Student: Which surface of the target does this antibody Fv cover?

The target is a TfoX N-terminal domain-containing protein from Hyphomicrobiales: MDAEGIRELFADILPVRVRRLFGGLGVYDGEMIFALVFKGDIYLKTSPATLEHFVAAGCRPFTYEARSRERALGYWSLPDAALDDTDTLRIWTNLAREAARQKASRLKPRGSRLRPPLP

The starting design is: VH: QVQLQQSGPRLVRPSQTLSLTCAISGDSIDSEDHVWSWIRQSPSRGLEWLGRTAAYVSGMNDYAVSVKSRITVNPDTSRNQFTLQLNSVTPEDTALYYCARDWNPLADKIAQPIDYWGQGTLVTVSS VL: QSALTQPASVSGSPGQSITISCTGTSSDIGDDEGVNWYQQHPDKAPKVLLYEVSKRASGVSSRFSGSKSGNTASLTISGLQAEDQADYHCSSETEKRGLVFGGGTKLTVL

Folding the sequences together gives this model.
């Protein structure tokens, strides 16, 4: 599925931005990535709080091989039912957007996680 | 501080393979925050992105359509460096070649800039 | 041909403001695409000035600002200084062609 197809798929849910990455596409809510498109398949960002929903639905993780072992990026496949039902897609999309918001908060360089400044 | 140091031959004959190396200091090539690019510059085409590799992921490369059939970018994590191989060169491949540190789009944010560049290697393709 | 069109040259006097344009197709520099700007002095590698249209890279003076309207991005340099004399390149991360650059603009400070 190309970028225009992705924009159309999400059109009734939110205005997504679509950007190229590593032979695939990244799908953004503003500046927050929440999904990947790789070889035609859509993968949604997950968090520890949302992962059980993906496992229960029989979704599969997006994985890659790093130094002769398989590793996960924290993205899991979109259920096939969501491709044909906007209400289902909205539910899964909102789980991914929540996961993206949670990761963005933890990645901020300021607050309780700042390293001490050098004098 | 991060530095990218390039090496490789300055003269390559037509039909041969152009091969350049970029050695990284001040950062790890297998960092999940960054990916590693080759870019070239010529008077006729200006700056032209050729490809990038995510060294922390086996086989994850992205190549420009114009060179996709001829290019390979290989990370070498044991030496903290990456290489460009461009096969079957012609005089049109004559350019100033740069390696660069690019952001990993999977890390957290929409598009971040290329923040470190190598010193450049002028490669001439001539008989 | 470069995917993004920039003027070949611009000039200005110290203290003035100048603007460099960067134009392409909607697929290369449209609503979804961010735009970066790089400064390149002679015999030096490019150095990032701006990214995502208007965000300044670390250590870059507020004299450099960026905007985009339609399929045209603009770099504005205010309070022009002799050290601003350089080549300037725009870029966009496109869906179909990956990273594309403009042809570059030579800025002369008179």

Tutor: It covers an arginine-rich strand running from R17 to L21, the loop residue F22 just beyond it, and neighbouring strands and loops. The heavy chain surrounds F22 and reaches Y64 and R71, while the light chain meets R7, R17 and R19 with acidic side chains. Binder residues carry H: or L: and are numbered sequentially along each chain; target residues have no prefix. All structures and binding outcomes here are computed predictions, not measurements.

Student: What does H:N104->D do?

Tutor: It ranks level with the start, which remains the current lead. In CDR-H3, H:N104 has no lasting contact with the target, and the aspartate only grazes F22. The added charge finds no basic partner.

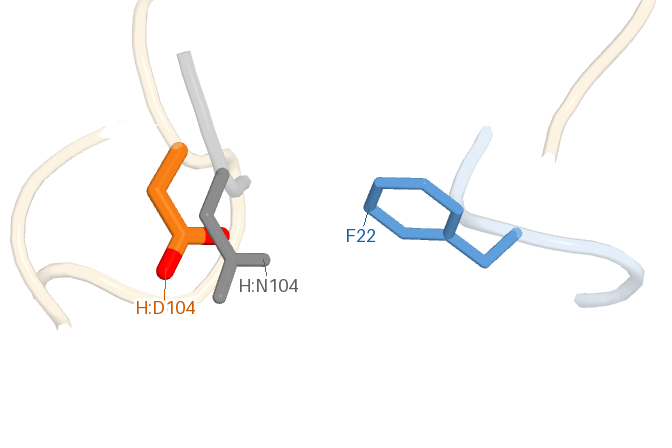
H:N104->D beside target F22, with the old side chain gray, the new one orange and the target's residues blue. In every panel, a dashed line is a polar contact in that particular model; the text counts only contacts that most of the models share.

Student: And L:E95->M, in CDR-L3?

Tutor: That candidate ranks higher and becomes the current lead. The glutamate lies against A3 and L25 and hydrogen-bonds to the A3 backbone. Methionine gives up that bond but keeps the packing and its own backbone bond to R20, and it also rests against V18, R19 and R20. A flexible, nonpolar side chain probably suits this partly hydrophobic patch better than a carboxylate.

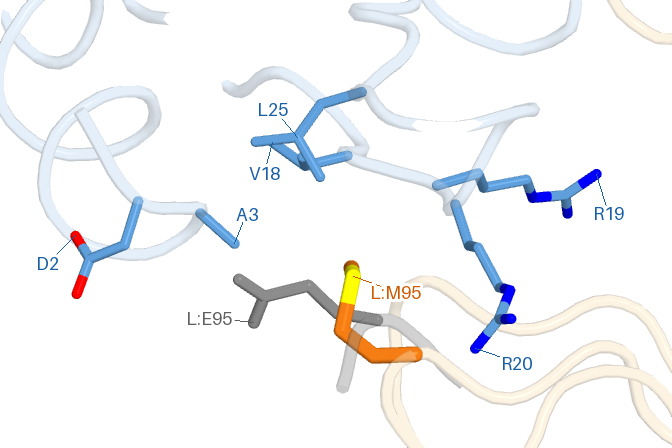
L:E95->M with target A3, V18, R19, R20 and L25.

Student: How does H:L106->Y/L:T94->R fare?

Tutor: It ranks far lower. In CDR-H3, the leucine contacts L21, whereas tyrosine also reaches F22, L36 and L73 and bonds to the F22 backbone. Either residue at L:94 only brushes R20, and L:M95 loses V18. The ring may crowd the site, or the arginine may be unwelcome near R20, but the contacts do not explain so large a drop.

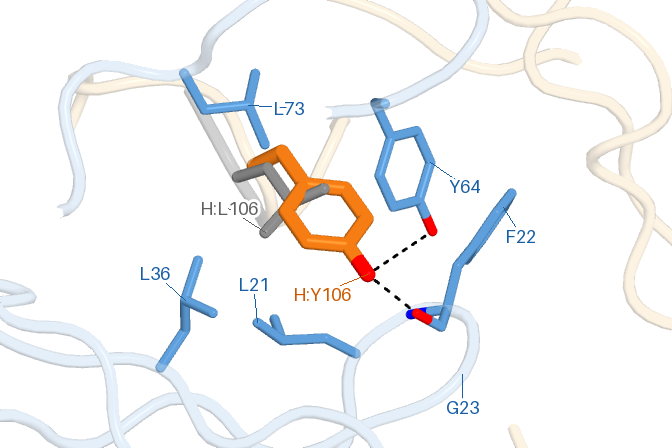
H:L106->Y with target L21, F22, L36 and L73.

Student: What about H:A107->G?

Tutor: The ranking hardly moves, so the current lead stays. Alanine makes no consistent contact here, and glycine only skims Y75. The methyl group seems to matter little in this setting.

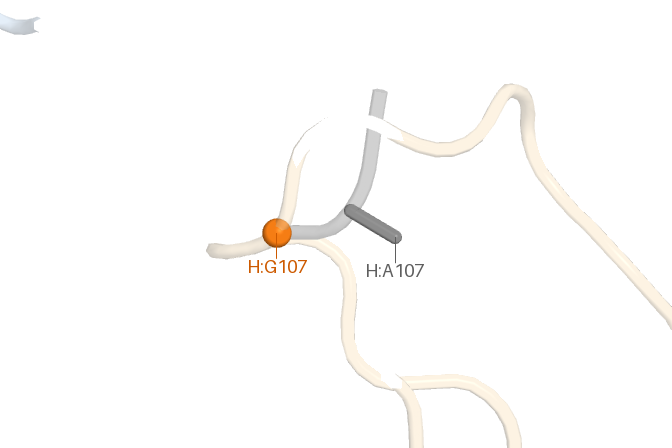
H:A107->G, with no target residue close enough to be drawn.

Student: What happens with L:D32->E/L:R97->K?

Tutor: It roughly ties with the current lead and is not kept. In CDR-L1, L:D32 forms a salt bridge with R7, touches R17 and hydrogen-bonds with V18 and R19. The longer glutamate holds none of these, while L:97 stays marginal to R20. New CDR-H3 contacts with Y28 and I33 may offset the loss.

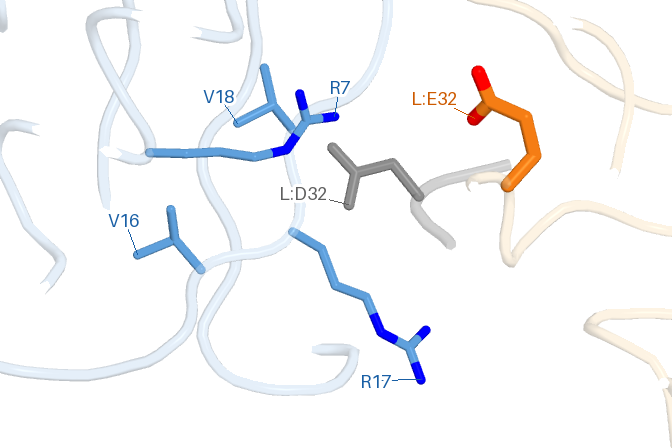
L:D32->E with target R7, V16, R17 and V18.

Student: And H:E32->R/L:T94->S?

Tutor: This pair outperforms the current lead in silico, and both edits carry forward. In CDR-H1, H:E32 has a hydrogen bond to Y64 and a salt bridge with R71, while the arginine finds no stable partner. Serine at L:94, like threonine, scarcely meets R20, and L:M95 loses its backbone bond to that residue. These contacts leave the gain unexplained, and neither edit can be credited alone.

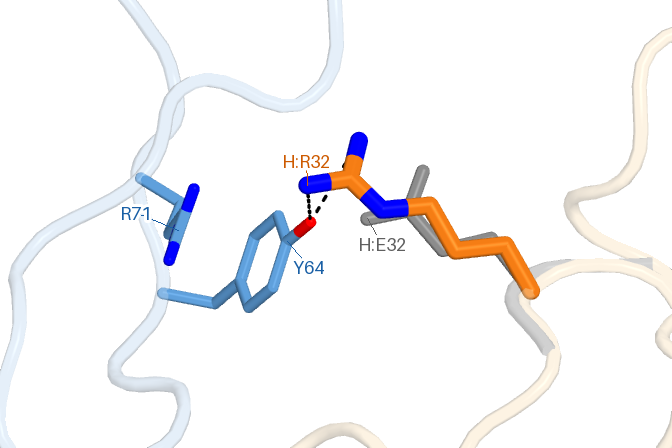
H:E32->R with target Y64 and R71.

Student: Where does H:A54->L/H:A107->G rank?

Tutor: Higher, making it the current lead. In CDR-H2, both alanine and leucine contact F22, but leucine offers the ring more nonpolar surface. The H:G107 backbone now hydrogen-bonds to K45. Elsewhere, H:D30 pairs with R71 and H:R32 bonds to the L73 backbone. The glycine's earlier neutral result points toward the leucine, though the background differs and both may contribute.

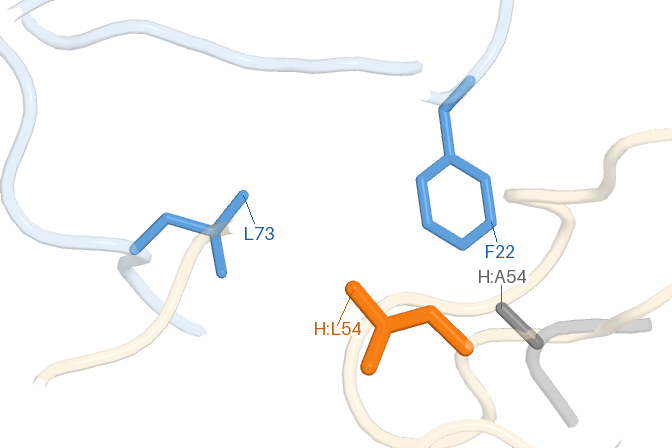
H:A54->L with target F22 and L73.

Student: What is predicted for H:D108->Q/L:E52->N?

Tutor: It is expected to hurt badly. H:D108 forms salt bridges with K45 and K103, and L:E52, in CDR-L2, does so with R17 and R19. The neutral amides make only glancing contacts. Losing charge pairing at both basic patches is the likely cause, though each edit's share is unknown.

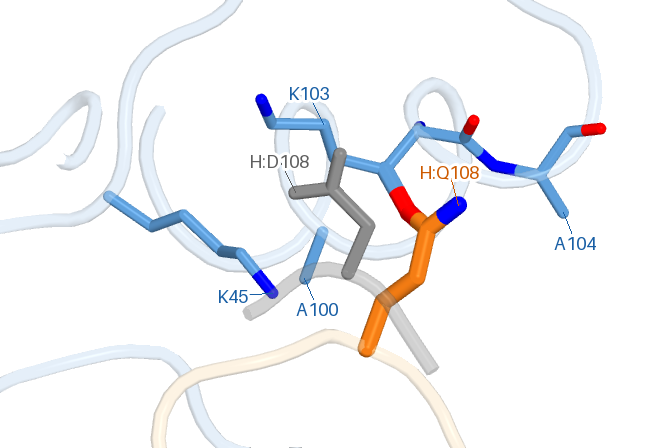
H:D108->Q with target K45, A100, K103 and A104.

Student: How about H:V35->M/H:N61->M?

Tutor: There is no appreciable change in rank, and neither edit is kept. Methionine at H:35 sits against F22 as valine does. At H:61, both side chains stay at the fringe of F22 and Y64, so the added nonpolar surface finds no new partner.

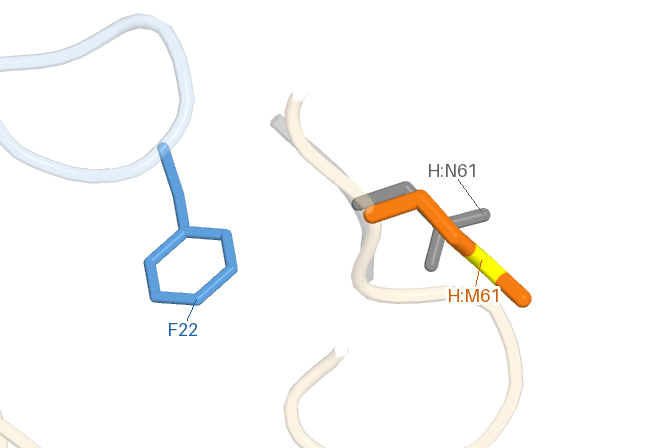
H:N61->M beside target F22.

Student: And H:V35->F/H:R52->I?

Tutor: That candidate underperforms in silico. Both positions still touch F22, and isoleucine removes a positive charge close to R20, which might seem useful. However, H:P105 loses F22 and H:L106 loses its backbone bond to Y75. A rigid ring and a branched side chain may reshape the pocket around F22 at the expense of CDR-H3.

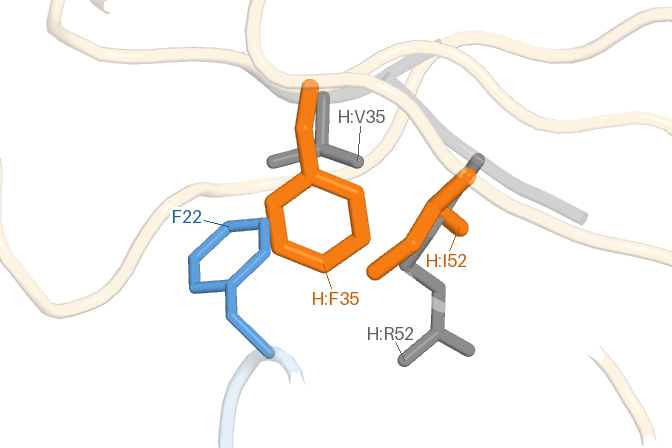
H:V35->F/H:R52->I around target F22.

Student: What does H:N61->D/L:D32->N give?

Tutor: A lower rank than the current lead. H:61 remains peripheral, but asparagine at L:32 drops the aspartate's contacts with R7, R17, V18 and R19, and L:E52 loses its bridge to R17. A looser hold on this basic patch is plausible. Still, glutamate at L:32 sheds the aspartate's contacts without a net penalty, so the surrounding changes or the new charge at H:61 may matter too.

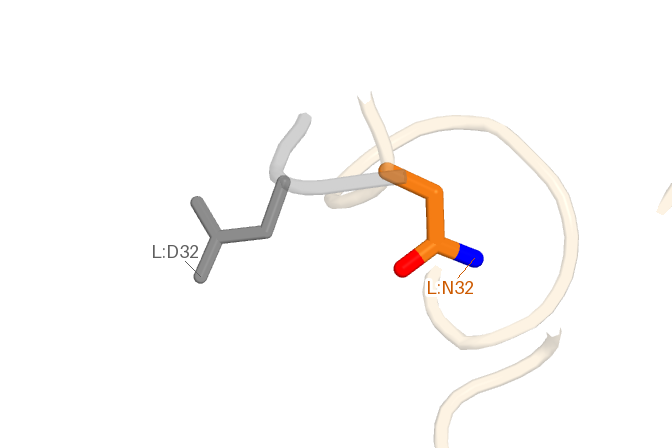
L:D32->N with the old binder laid onto the new pose and no target residue close enough to be drawn.

Student: How does H:R52->W/H:P105->L compare?

Tutor: It ranks lower. The arginine and proline both lie against F22, whereas tryptophan makes no sustained contact and leucine keeps only L21. H:L106 picks up F22, but H:D108 loses its bridge to K45. As with the isoleucine candidate, a disturbed fit around F22 may outweigh any relief from removing the charge near R20.

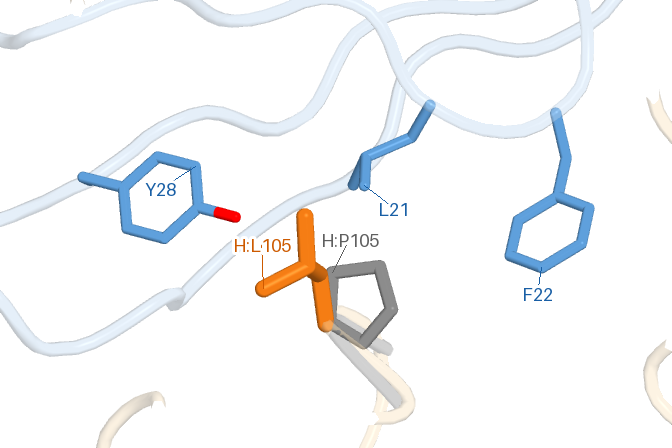
H:P105->L with target L21, F22 and Y28.

Student: What about L:E33->S/L:G98->W?

Tutor: These edits are expected to hurt. L:33 makes only faint contact either way. Tryptophan at L:98 presses against R20 and L21, where glycine hardly reaches R20, but the salt bridge from H:D62 to R20 disappears and L:M95 loses A3. The bulky ring may be displacing interactions worth more than those it adds.

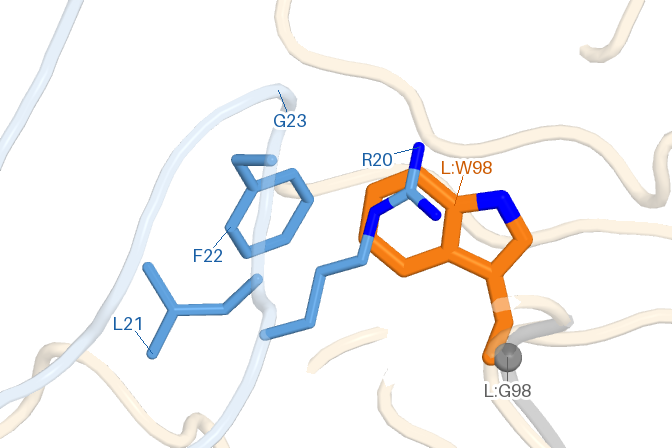
L:G98->W with target R20, L21, F22 and G23.

Student: And H:D30->E/H:Y56->F?

Tutor: The result is about even, and the current lead stands. Glutamate at H:30 exchanges the R71 salt bridge for a light touch on R69. Phenylalanine at H:56 keeps L73 but loses the tyrosine's contact with R71 and its bond to the A72 backbone. These loop contacts appear dispensable, perhaps because water competes for exposed polar groups.

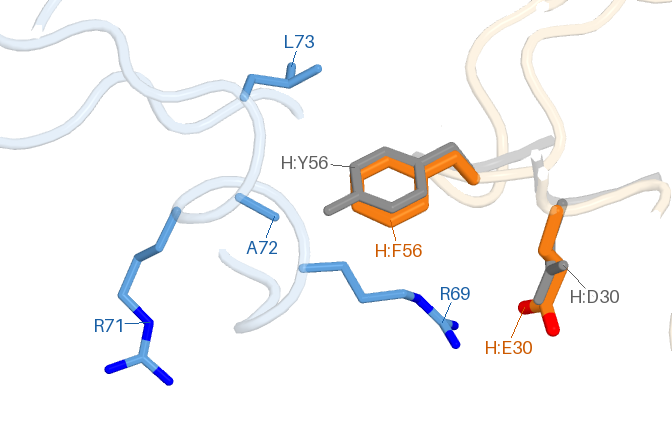
H:D30->E/H:Y56->F with target R69, R71, A72 and L73.

Student: What comes of H:S58->G/H:D108->G?

Tutor: In silico, it underperforms. Glycine at H:58 replaces a slight touch on Y64 with a backbone bond to R67. Glycine at H:108 bonds to the I33 backbone but cannot bridge to K45 and K103, and L:M95 loses V18 and L25. Both candidates that remove H:D108 rank lower, suggesting that its charge matters, although neither changes it alone.

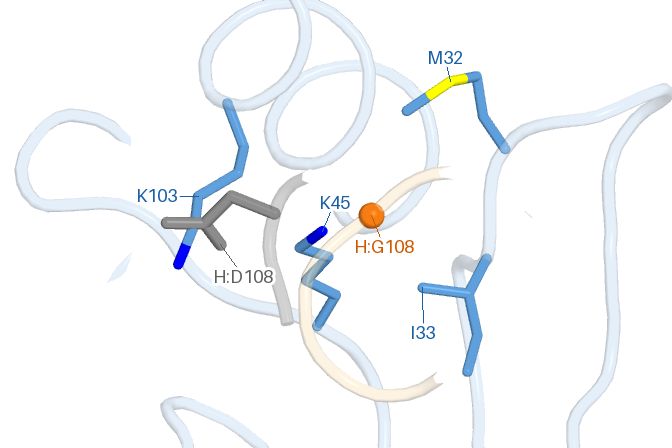
H:D108->G with target M32, I33, K45 and K103.

Student: How does H:R32->I do?

Tutor: It ranks about the same and is not adopted. Arginine bonds to the L73 backbone but sits near the like-charged K103, while isoleucine merely brushes A72. A favorable and an unfavorable interaction may be vanishing together; in any case, arginine does not seem required here.

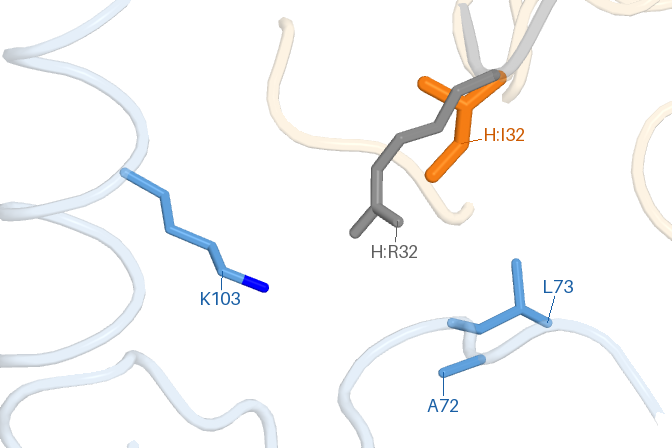
H:R32->I with target A72, L73 and K103.

Student: Which design is best overall?

Tutor: The one carrying H:E32->R/H:A54->L/H:A107->G/L:T94->S/L:E95->M. It ranks far higher than the start, and its interface is predicted with confidence.

Its sequence is: VH: QVQLQQSGPRLVRPSQTLSLTCAISGDSIDSRDHVWSWIRQSPSRGLEWLGRTLAYVSGMNDYAVSVKSRITVNPDTSRNQFTLQLNSVTPEDTALYYCARDWNPLGDKIAQPIDYWGQGTLVTVSS VL: QSALTQPASVSGSPGQSITISCTGTSSDIGDDEGVNWYQQHPDKAPKVLLYEVSKRASGVSSRFSGSKSGNTASLTISGLQAEDQADYHCSSESMKRGLVFGGGTKLTVL

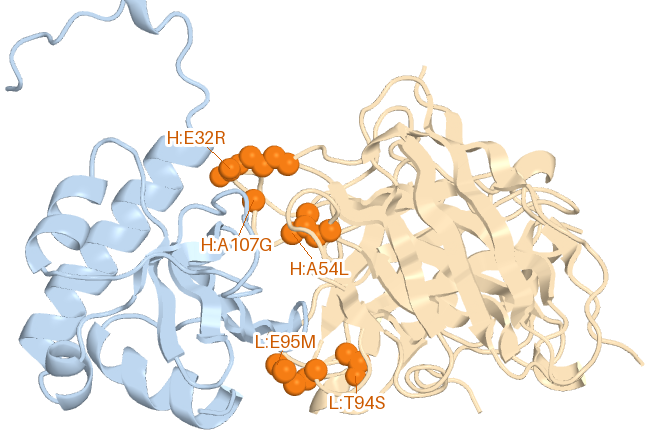
The whole final complex, with the target pale blue, the binder pale orange and side chains that differ from the start as orange spheres.

Student: So what does this target want from a binder?

Tutor: The predictions favor a snug, largely nonpolar centre flanked by acids. H:V35, H:R52, H:L54, H:M60 and H:P105 enclose F22, H:L106 covers L21 and L36, and a flexible hydrophobic side chain at L:95 spans the patch around A3, V18 and L25. Around them, carboxylates meet the target's basic residues: H:D108 with K45 and K103, L:E52 with R17 and R19, H:D62 with R20 and, with less clear importance, L:D32 with R7.

H:30, H:32, H:56 and H:61 each tolerate some change, and H:35 accepts methionine. The predictions disfavor neutralizing the paired acids, replacing H:R52 with isoleucine or tryptophan, and adding large aromatics around R20, L21 and F22, even where they make extra contacts. Those warnings all rest on combined edits, so they apply more firmly to each region than to any single residue.